Student: The target is an antibiotic biosynthesis monooxygenase from Euryarchaeota: MIREGVIFAFGYFTVNAGREEQFLEKWQQFAQWTLNHAKGARWMYIVRDNDDPRLFVAFGPWESQESIAEWRQSSKFRAAFAELSALCDRIEEGTMTEVNHVKR

The starting design is a nanobody, numbered sequentially along its chain: QVQLQESGGGLVQAGGSLRLSCAASGRTFSLLQMGWFRQAPGKEREFVAAINLLSDVTYDADSVKGRFAISRDNAKNTVYLQMNSLKPEDTAVYYCAAARAYYPNPKPEDVDYWGQGTQVTVSS

Predicted structure:
Amino acid sequence: MIREGVIFAFGYFTVNAGREEQFLEKWQQFAQWTLNHAKGARWMYIVRDNDDPRLFVAFGPWESQESIAEWRQSSKFRAAFAELSALCDRIEEGTMTEVNHVKR
Amino acid sequence: QVQLQESGGGLVQAGGSLRLSCAASGRTFSLLQMGWFRQAPGKEREFVAAINLLSDVTYDADSVKGRFAISRDNAKNTVYLQMNSLKPEDTAVYYCAAARAYYPNPKPEDVDYWGQGTQVTVSS
């Protein structure tokens, strides 16, 4: 269940053809580090586009915009981002705020 | 929106140096990459150098490796292009460029925002 006003971090990755498994291994290591060490990270998913197998979308909710900013300024983030970007043809990142949700 | 303001172009003799500046304003927090392209008369706009704004990794075109260096000012949304050992073939209009996505080999169509351009002329 997503609470109103929750902040999400998003990453869109177009991975080099043939390096998708290497990318996912590096992403998983960094994501686990994030959940263990970064203040405010709550959970993280990465999904693959059903039509373009090189396209991945990672996302997850954070406690605040400030906690995302601190994470992105960390030396670990910078090193991990450099490793991940070396495996990608394109990366897009951002944050989004929940504006509404519905549930059963 | 993002606006880019270049400065620092001019006339310089071969072997000389010049430093270009590009100040970004507006929604700059959305940018992932800034850099420079150049266009010589009768040629297409070509990539020169870029910096990844999240990792600070820099990337240079082969034609300028070892001579040009891109950097940024941590206190401001400004990037610099230090151009050393200038050659007449470096003569071009230099454009500041910014993008909301990272591209390891940027093309002009990958750029979201362009500056107005600044002329660099290298005399022999």

How does it sit?

Tutor: The binder's CDR3, from Ala101 to Pro104, lies along the target strand spanning Asp89 to Glu93, and Leu32 in CDR1 meets the same strand. In CDR2, Asn52, Leu54 and Ser55 rest on the target's helical Phe81. All structures and binding effects here come from computation rather than measurement.

Student: What does proline in place of Ala101 do?

Tutor: It is predicted to impair binding. Alanine sits against the target's Arg90 and Glu92, whereas this variant has no reliable placement. Proline may constrain the loop awkwardly. The starting design remains the current lead.

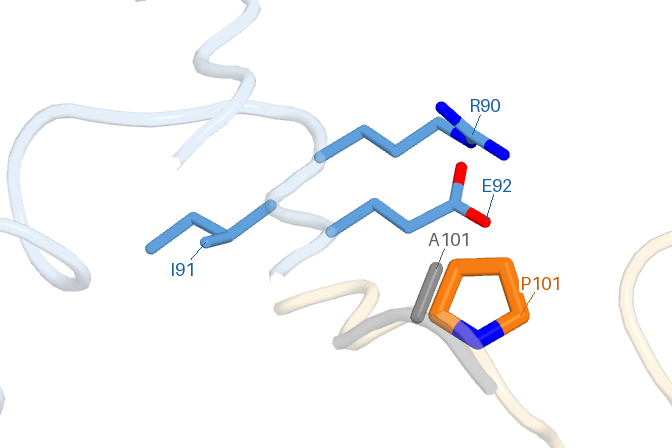
Proline in place of Ala101 near target Arg90 and Glu92, with the old side chain gray, the new one orange and target residues blue. Only one of the repeated predictions is pictured each time, with dashes for its possible hydrogen bonds; the text goes by what most predictions agree on, which may be fewer bonds.

Student: And glutamine in place of Tyr103?

Tutor: Predicted binding is essentially unchanged, and the swap is not kept. Both side chains lie against the target's Arg90 and hydrogen-bond to it, so a ring seems unnecessary here.

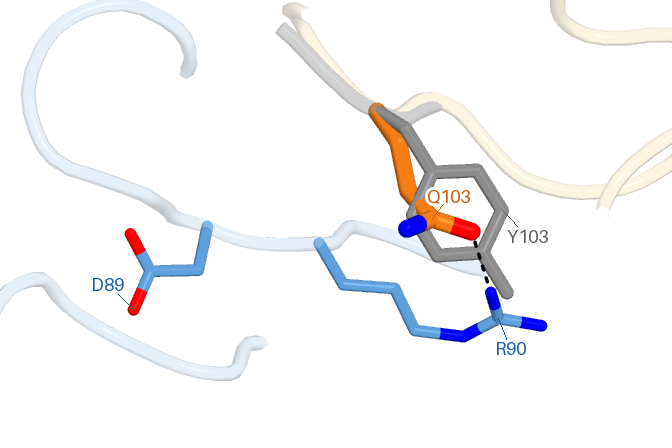
Glutamine in place of Tyr103, beside target Asp89 and Arg90.

Student: Suppose we combine isoleucine in place of Ser55, glycine in place of Ala101 and aspartate in place of Tyr103?

Tutor: Together they are predicted to impair binding. The original residues touch the target's Phe81, Arg90 and Glu92, but the variant's position is uncertain, and no single swap can be blamed.

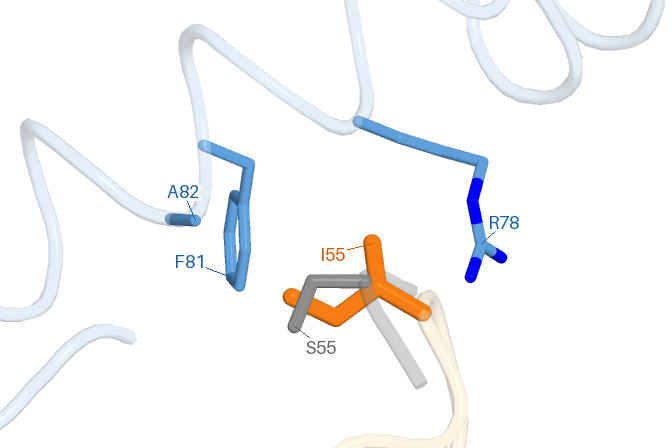
Isoleucine in place of Ser55, near target Arg78, Phe81 and Ala82.

Student: How about tyrosine in place of Leu32, valine in place of Leu54 and tyrosine in place of Arg100?

Tutor: This set is expected to impair binding. The leucines cover the target's Glu92, Glu93, Phe77 and Phe81, while CDR3's Arg100 only grazes Glu92. No dependable arrangement emerges to show what replaces those contacts.

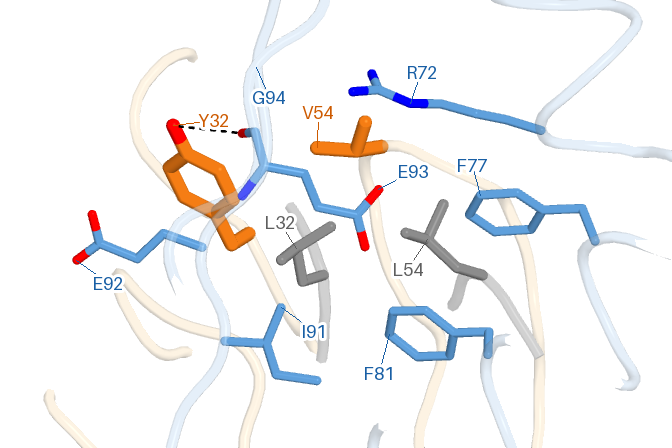
Tyrosine in place of Leu32 and valine in place of Leu54, near target Phe77, Phe81, Glu92 and Glu93.

Student: Methionine in place of Ala101?

Tutor: The prediction is impaired binding, with no trustworthy pose. Alanine's spot against the target's Arg90 and Glu92 may be too shallow for a long side chain.

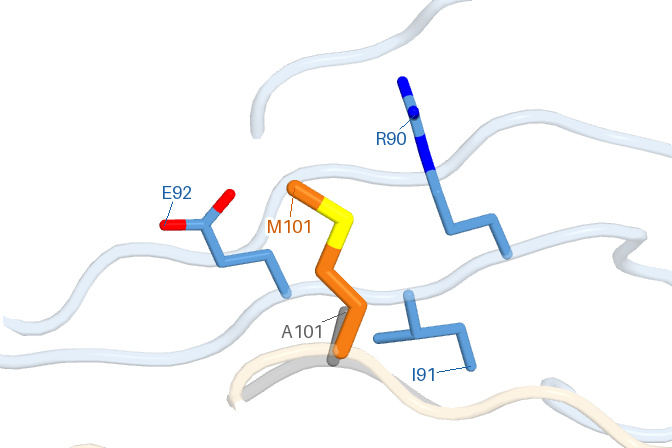
Methionine in place of Ala101, beside target Arg90, Ile91 and Glu92.

Student: What about lysine in place of Pro104?

Tutor: That is predicted to improve binding greatly, and the variant becomes the current lead. Proline merely rests on the target's Asp89. Lysine keeps that contact and adds a backbone-to-backbone hydrogen bond, while binder Tyr102 gains contact with Arg90. Proline lacks a backbone NH, so supplying one plausibly extends the pairing with the target strand. No salt bridge appears.

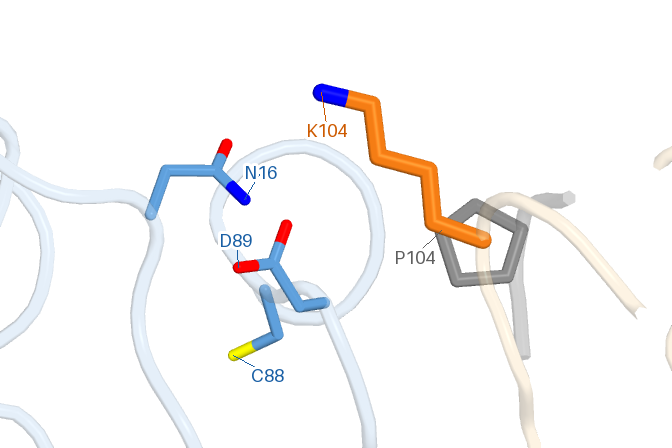
Lysine in place of Pro104, near target Asn16, Cys88 and Asp89.

Student: On that design, what does tyrosine in place of Leu32 do alone?

Tutor: It is predicted to impair binding. Tyrosine touches the target's Glu93 and hydrogen-bonds to its backbone, but leaves Glu92, and binder Leu54 loses its own contact with Glu93. The ring may disturb its neighbour's fit.

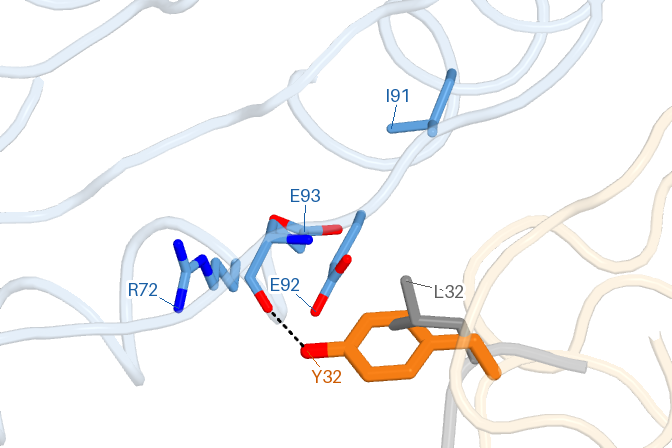
Tyrosine in place of Leu32, beside target Glu92 and Glu93.

Student: And phenylalanine in place of Leu32?

Tutor: Here too the swap is predicted to impair binding. The ring rests on the target's Glu93, and Leu54 again loses that contact, suggesting trouble with bulk rather than tyrosine's hydroxyl.

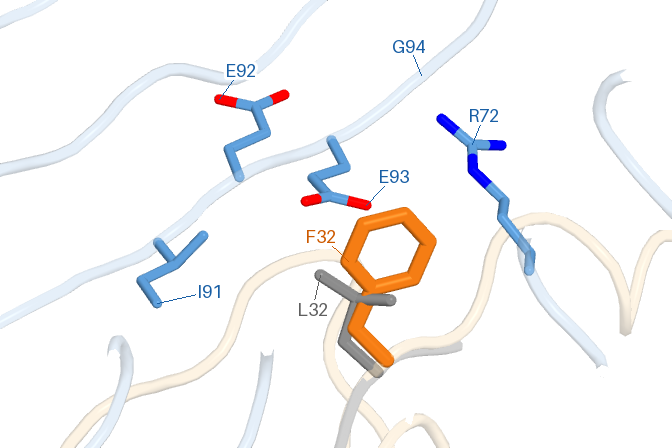
Phenylalanine in place of Leu32, near target Glu92, Glu93 and Gly94.

Student: Tryptophan in place of Tyr103?

Tutor: It should sharply impair binding, according to the prediction. Tyrosine hydrogen-bonds to the target's Arg90, whereas the variant cannot be placed with confidence. The larger indole may not fit where tyrosine and glutamine do.

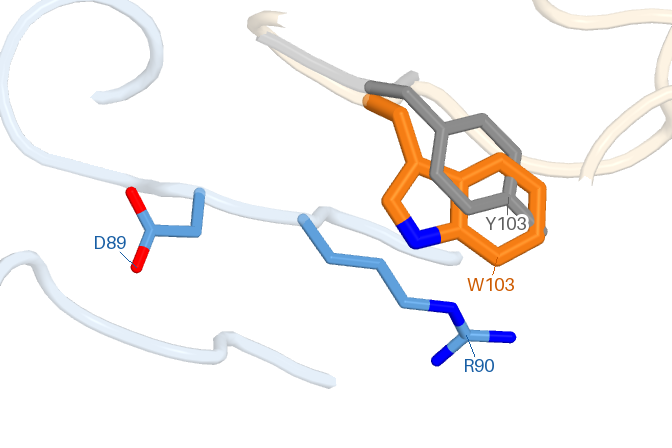
Tryptophan in place of Tyr103, beside target Asp89 and Arg90.

Student: How does isoleucine in place of Leu32 fare?

Tutor: It is predicted to improve binding and joins Lys104 in the current lead. Like the rings, it touches the target's Glu93 without Glu92, but Leu54 keeps its contact, and the backbone of binder Leu53 gains a hydrogen bond to Arg78. A compact, branched side chain may let CDR2 settle better.

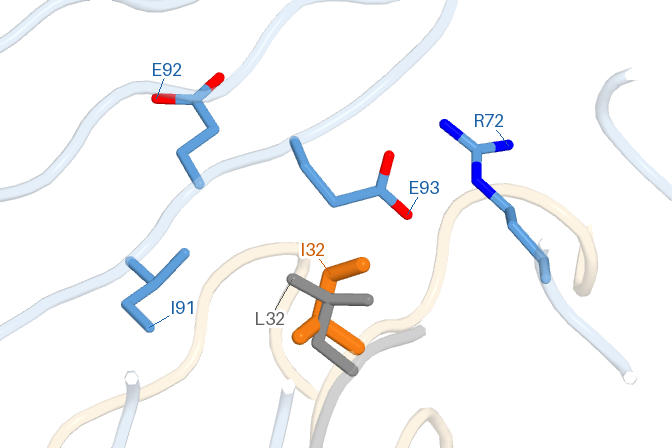
Isoleucine in place of Leu32, near target Ile91, Glu92 and Glu93.

Student: Now take tyrosine in place of Ser55, leucine in place of Ala101 and glutamine in place of Tyr102.

Tutor: That combination is predicted to impair binding severely, and its pose is unresolved. It enlarges two small interface residues and removes the ring lying on the target's Ser85, Arg90 and Ile91. Any of these could contribute.

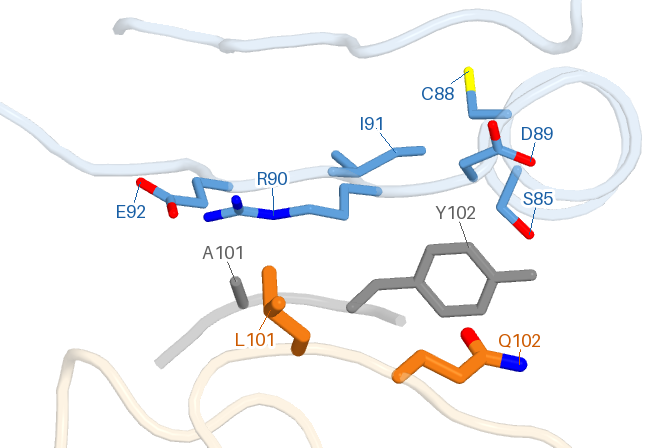
Glutamine in place of Tyr102 and leucine in place of Ala101, near target Ser85, Arg90, Ile91 and Glu92.

Student: Glutamine in place of Ala101, by itself?

Tutor: Expect it to impair binding heavily. Glutamine retains contact with the target's Glu92 but not Arg90, and binder Tyr103 loses its hydrogen bond to Arg90. As with methionine, extra length probably crowds this spot.

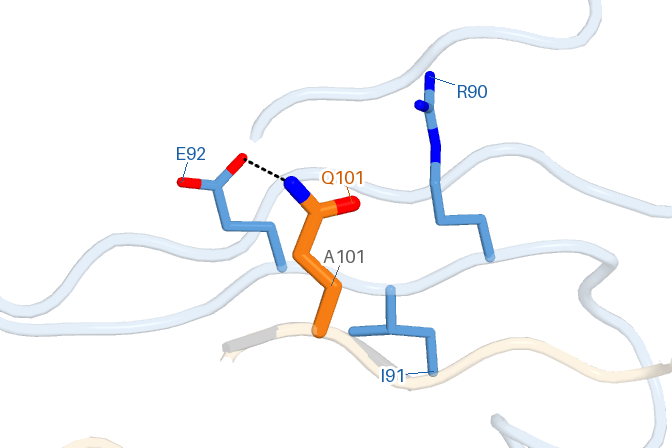
Glutamine in place of Ala101, beside target Arg90 and Glu92.

Student: What of alanine in place of Arg100, leucine in place of Ala101 and arginine in place of Lys104?

Tutor: These are predicted to impair binding greatly. With no reliable pose, the fate of the old contacts with the target's Asp89, Arg90 and Glu92 is unknown. Crowding at binder position 101 would fit earlier variants, but is not isolated here.

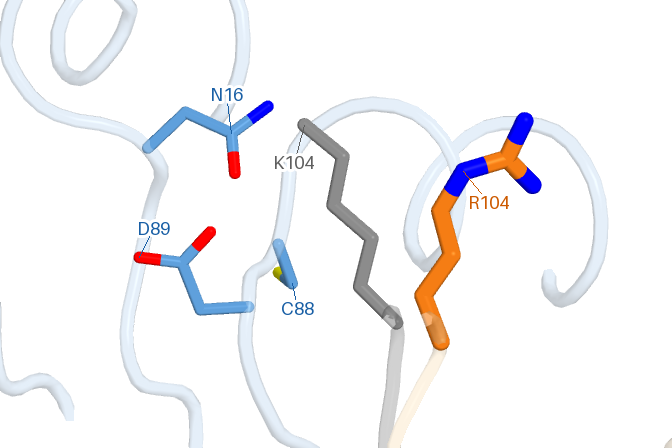
Arginine in place of Lys104, with the variant laid onto the earlier design's pose, near target Asn16, Cys88 and Asp89.

Student: And methionine in place of Tyr102?

Tutor: Methionine is predicted to impair binding substantially. It preserves the packing on the target's Ser85, Arg90 and Ile91 and the backbone pairing with Ile91, but loses the hydrogen bond to Ser85's backbone. Binder Lys104 also stops resting on Asp89 and bonds to Ala86's backbone. Tyrosine's rigid ring and hydroxyl probably help anchor the loop.

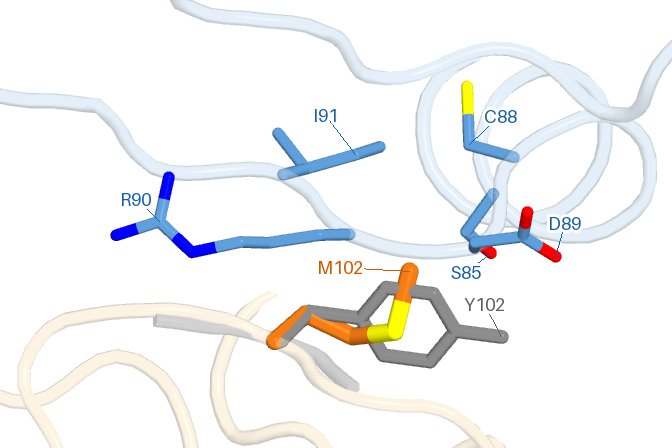
Methionine in place of Tyr102, near target Ser85, Arg90 and Ile91.

Student: Consider aspartate in place of Phe29, aspartate in place of Asn52 and leucine in place of Ala99.

Tutor: They are jointly predicted to improve binding, and all three enter the current lead. Binder positions 29 in CDR1 and 99 in CDR3 make no lasting target contact before or after, and Asp52 trades asparagine's packing on Phe81 for a faint touch on Ser85. The contacts do not explain the gain, and no one swap can be credited.

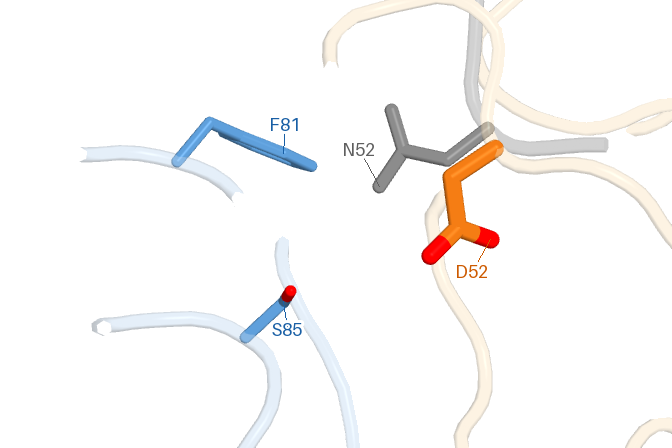
Aspartate in place of Asn52, near target Phe81 and Ser85.

Student: What happens with leucine in place of Ser55?

Tutor: It is predicted to impair binding badly. Leucine adds the target's Arg78 to serine's contacts with Phe81 and Ala82, and binder Leu54 and Tyr102 gain contacts with the helix. However, binder Asp56 loses its salt bridge to Arg78, and Leu54 leaves Glu93. The bulk seems to rearrange the interface at a cost, even though Arg78 is no longer near the like charge of the binder's framework Arg72.

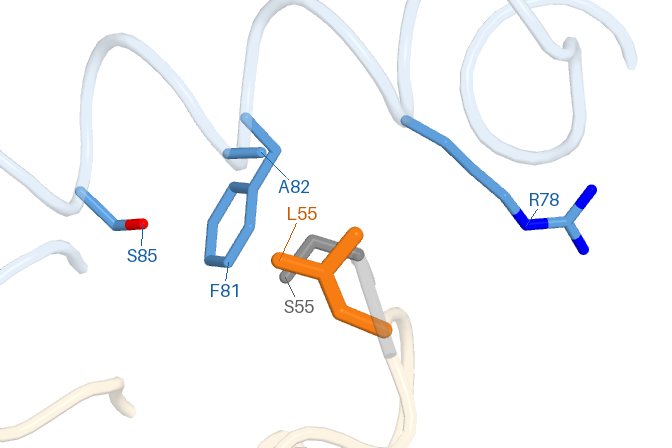
Leucine in place of Ser55, beside target Arg78, Phe81 and Ala82.

Student: And glycine in place of Ser55?

Tutor: Glycine is also predicted to impair binding, though less severely. It only brushes the target's Arg78 and Phe81 and loses Ala82, while binder Asp52 gains contact with Phe81. Serine may be just large enough to fill the space.

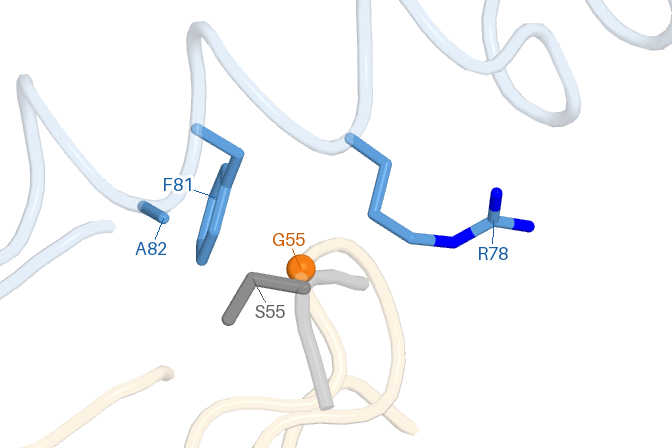
Glycine in place of Ser55, near target Arg78, Phe81 and Ala82.

Student: What about glycine in place of Leu54, methionine in place of Tyr102 and proline in place of Lys104?

Tutor: The set is predicted to impair binding greatly, leaving no credible pose. It removes the side chain covering the target's Phe77, Phe81 and Glu93, the hydroxyl near Ser85 and the backbone NH facing Asp89. Their shares cannot be separated.

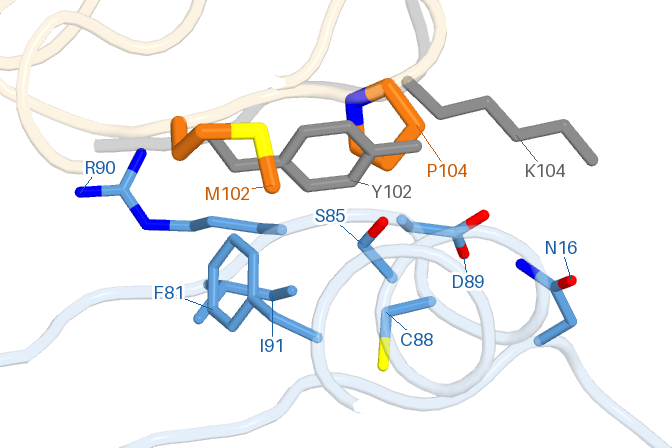
Methionine in place of Tyr102 and proline in place of Lys104, near target Ser85, Asp89, Arg90 and Ile91.

Student: Which design is best overall?

Tutor: The one carrying Asp29, Ile32, Asp52, Leu99 and Lys104. It is predicted to bind far better than the start, with a confidently modelled interface. Its sequence is: QVQLQESGGGLVQAGGSLRLSCAASGRTDSLIQMGWFRQAPGKEREFVAAIDLLSDVTYDADSVKGRFAISRDNAKNTVYLQMNSLKPEDTAVYYCAALRAYYKNPKPEDVDYWGQGTQVTVSS

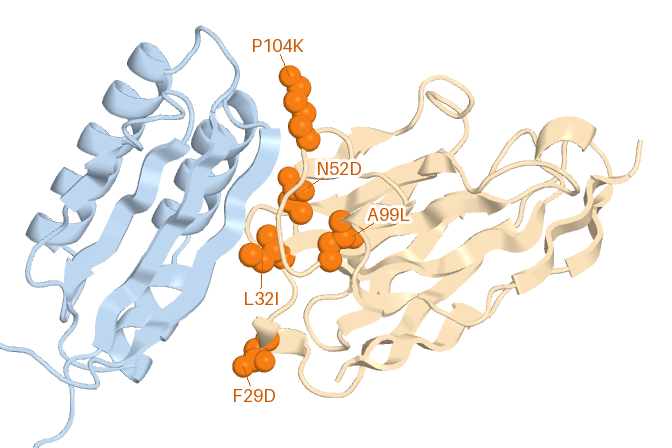
The final complex, with the target pale blue, the binder pale orange and side chains that differ from the start as orange spheres.

Student: So what does this target want from a binder?

Tutor: The predictions favor a CDR3 that pairs with the target strand, through backbone bonds from binder position 102 to Ile91 and from 104 to Asp89. That means lysine rather than proline at 104, and tyrosine at 102, which also reaches Ser85. Position 103 takes tyrosine or glutamine to hydrogen-bond with Arg90, and 101 does best as alanine.

Elsewhere on the binder, they favor compact isoleucine at 32 against Glu93 and small serine at 55 against Phe81 and Ala82. The best design also keeps Leu54 on the target's phenylalanines and Asp56 paired with Arg78, though neither is varied alone. They disfavor rings at 32, glycine or leucine at 55, proline or long side chains at 101, methionine at 102 and tryptophan at 103.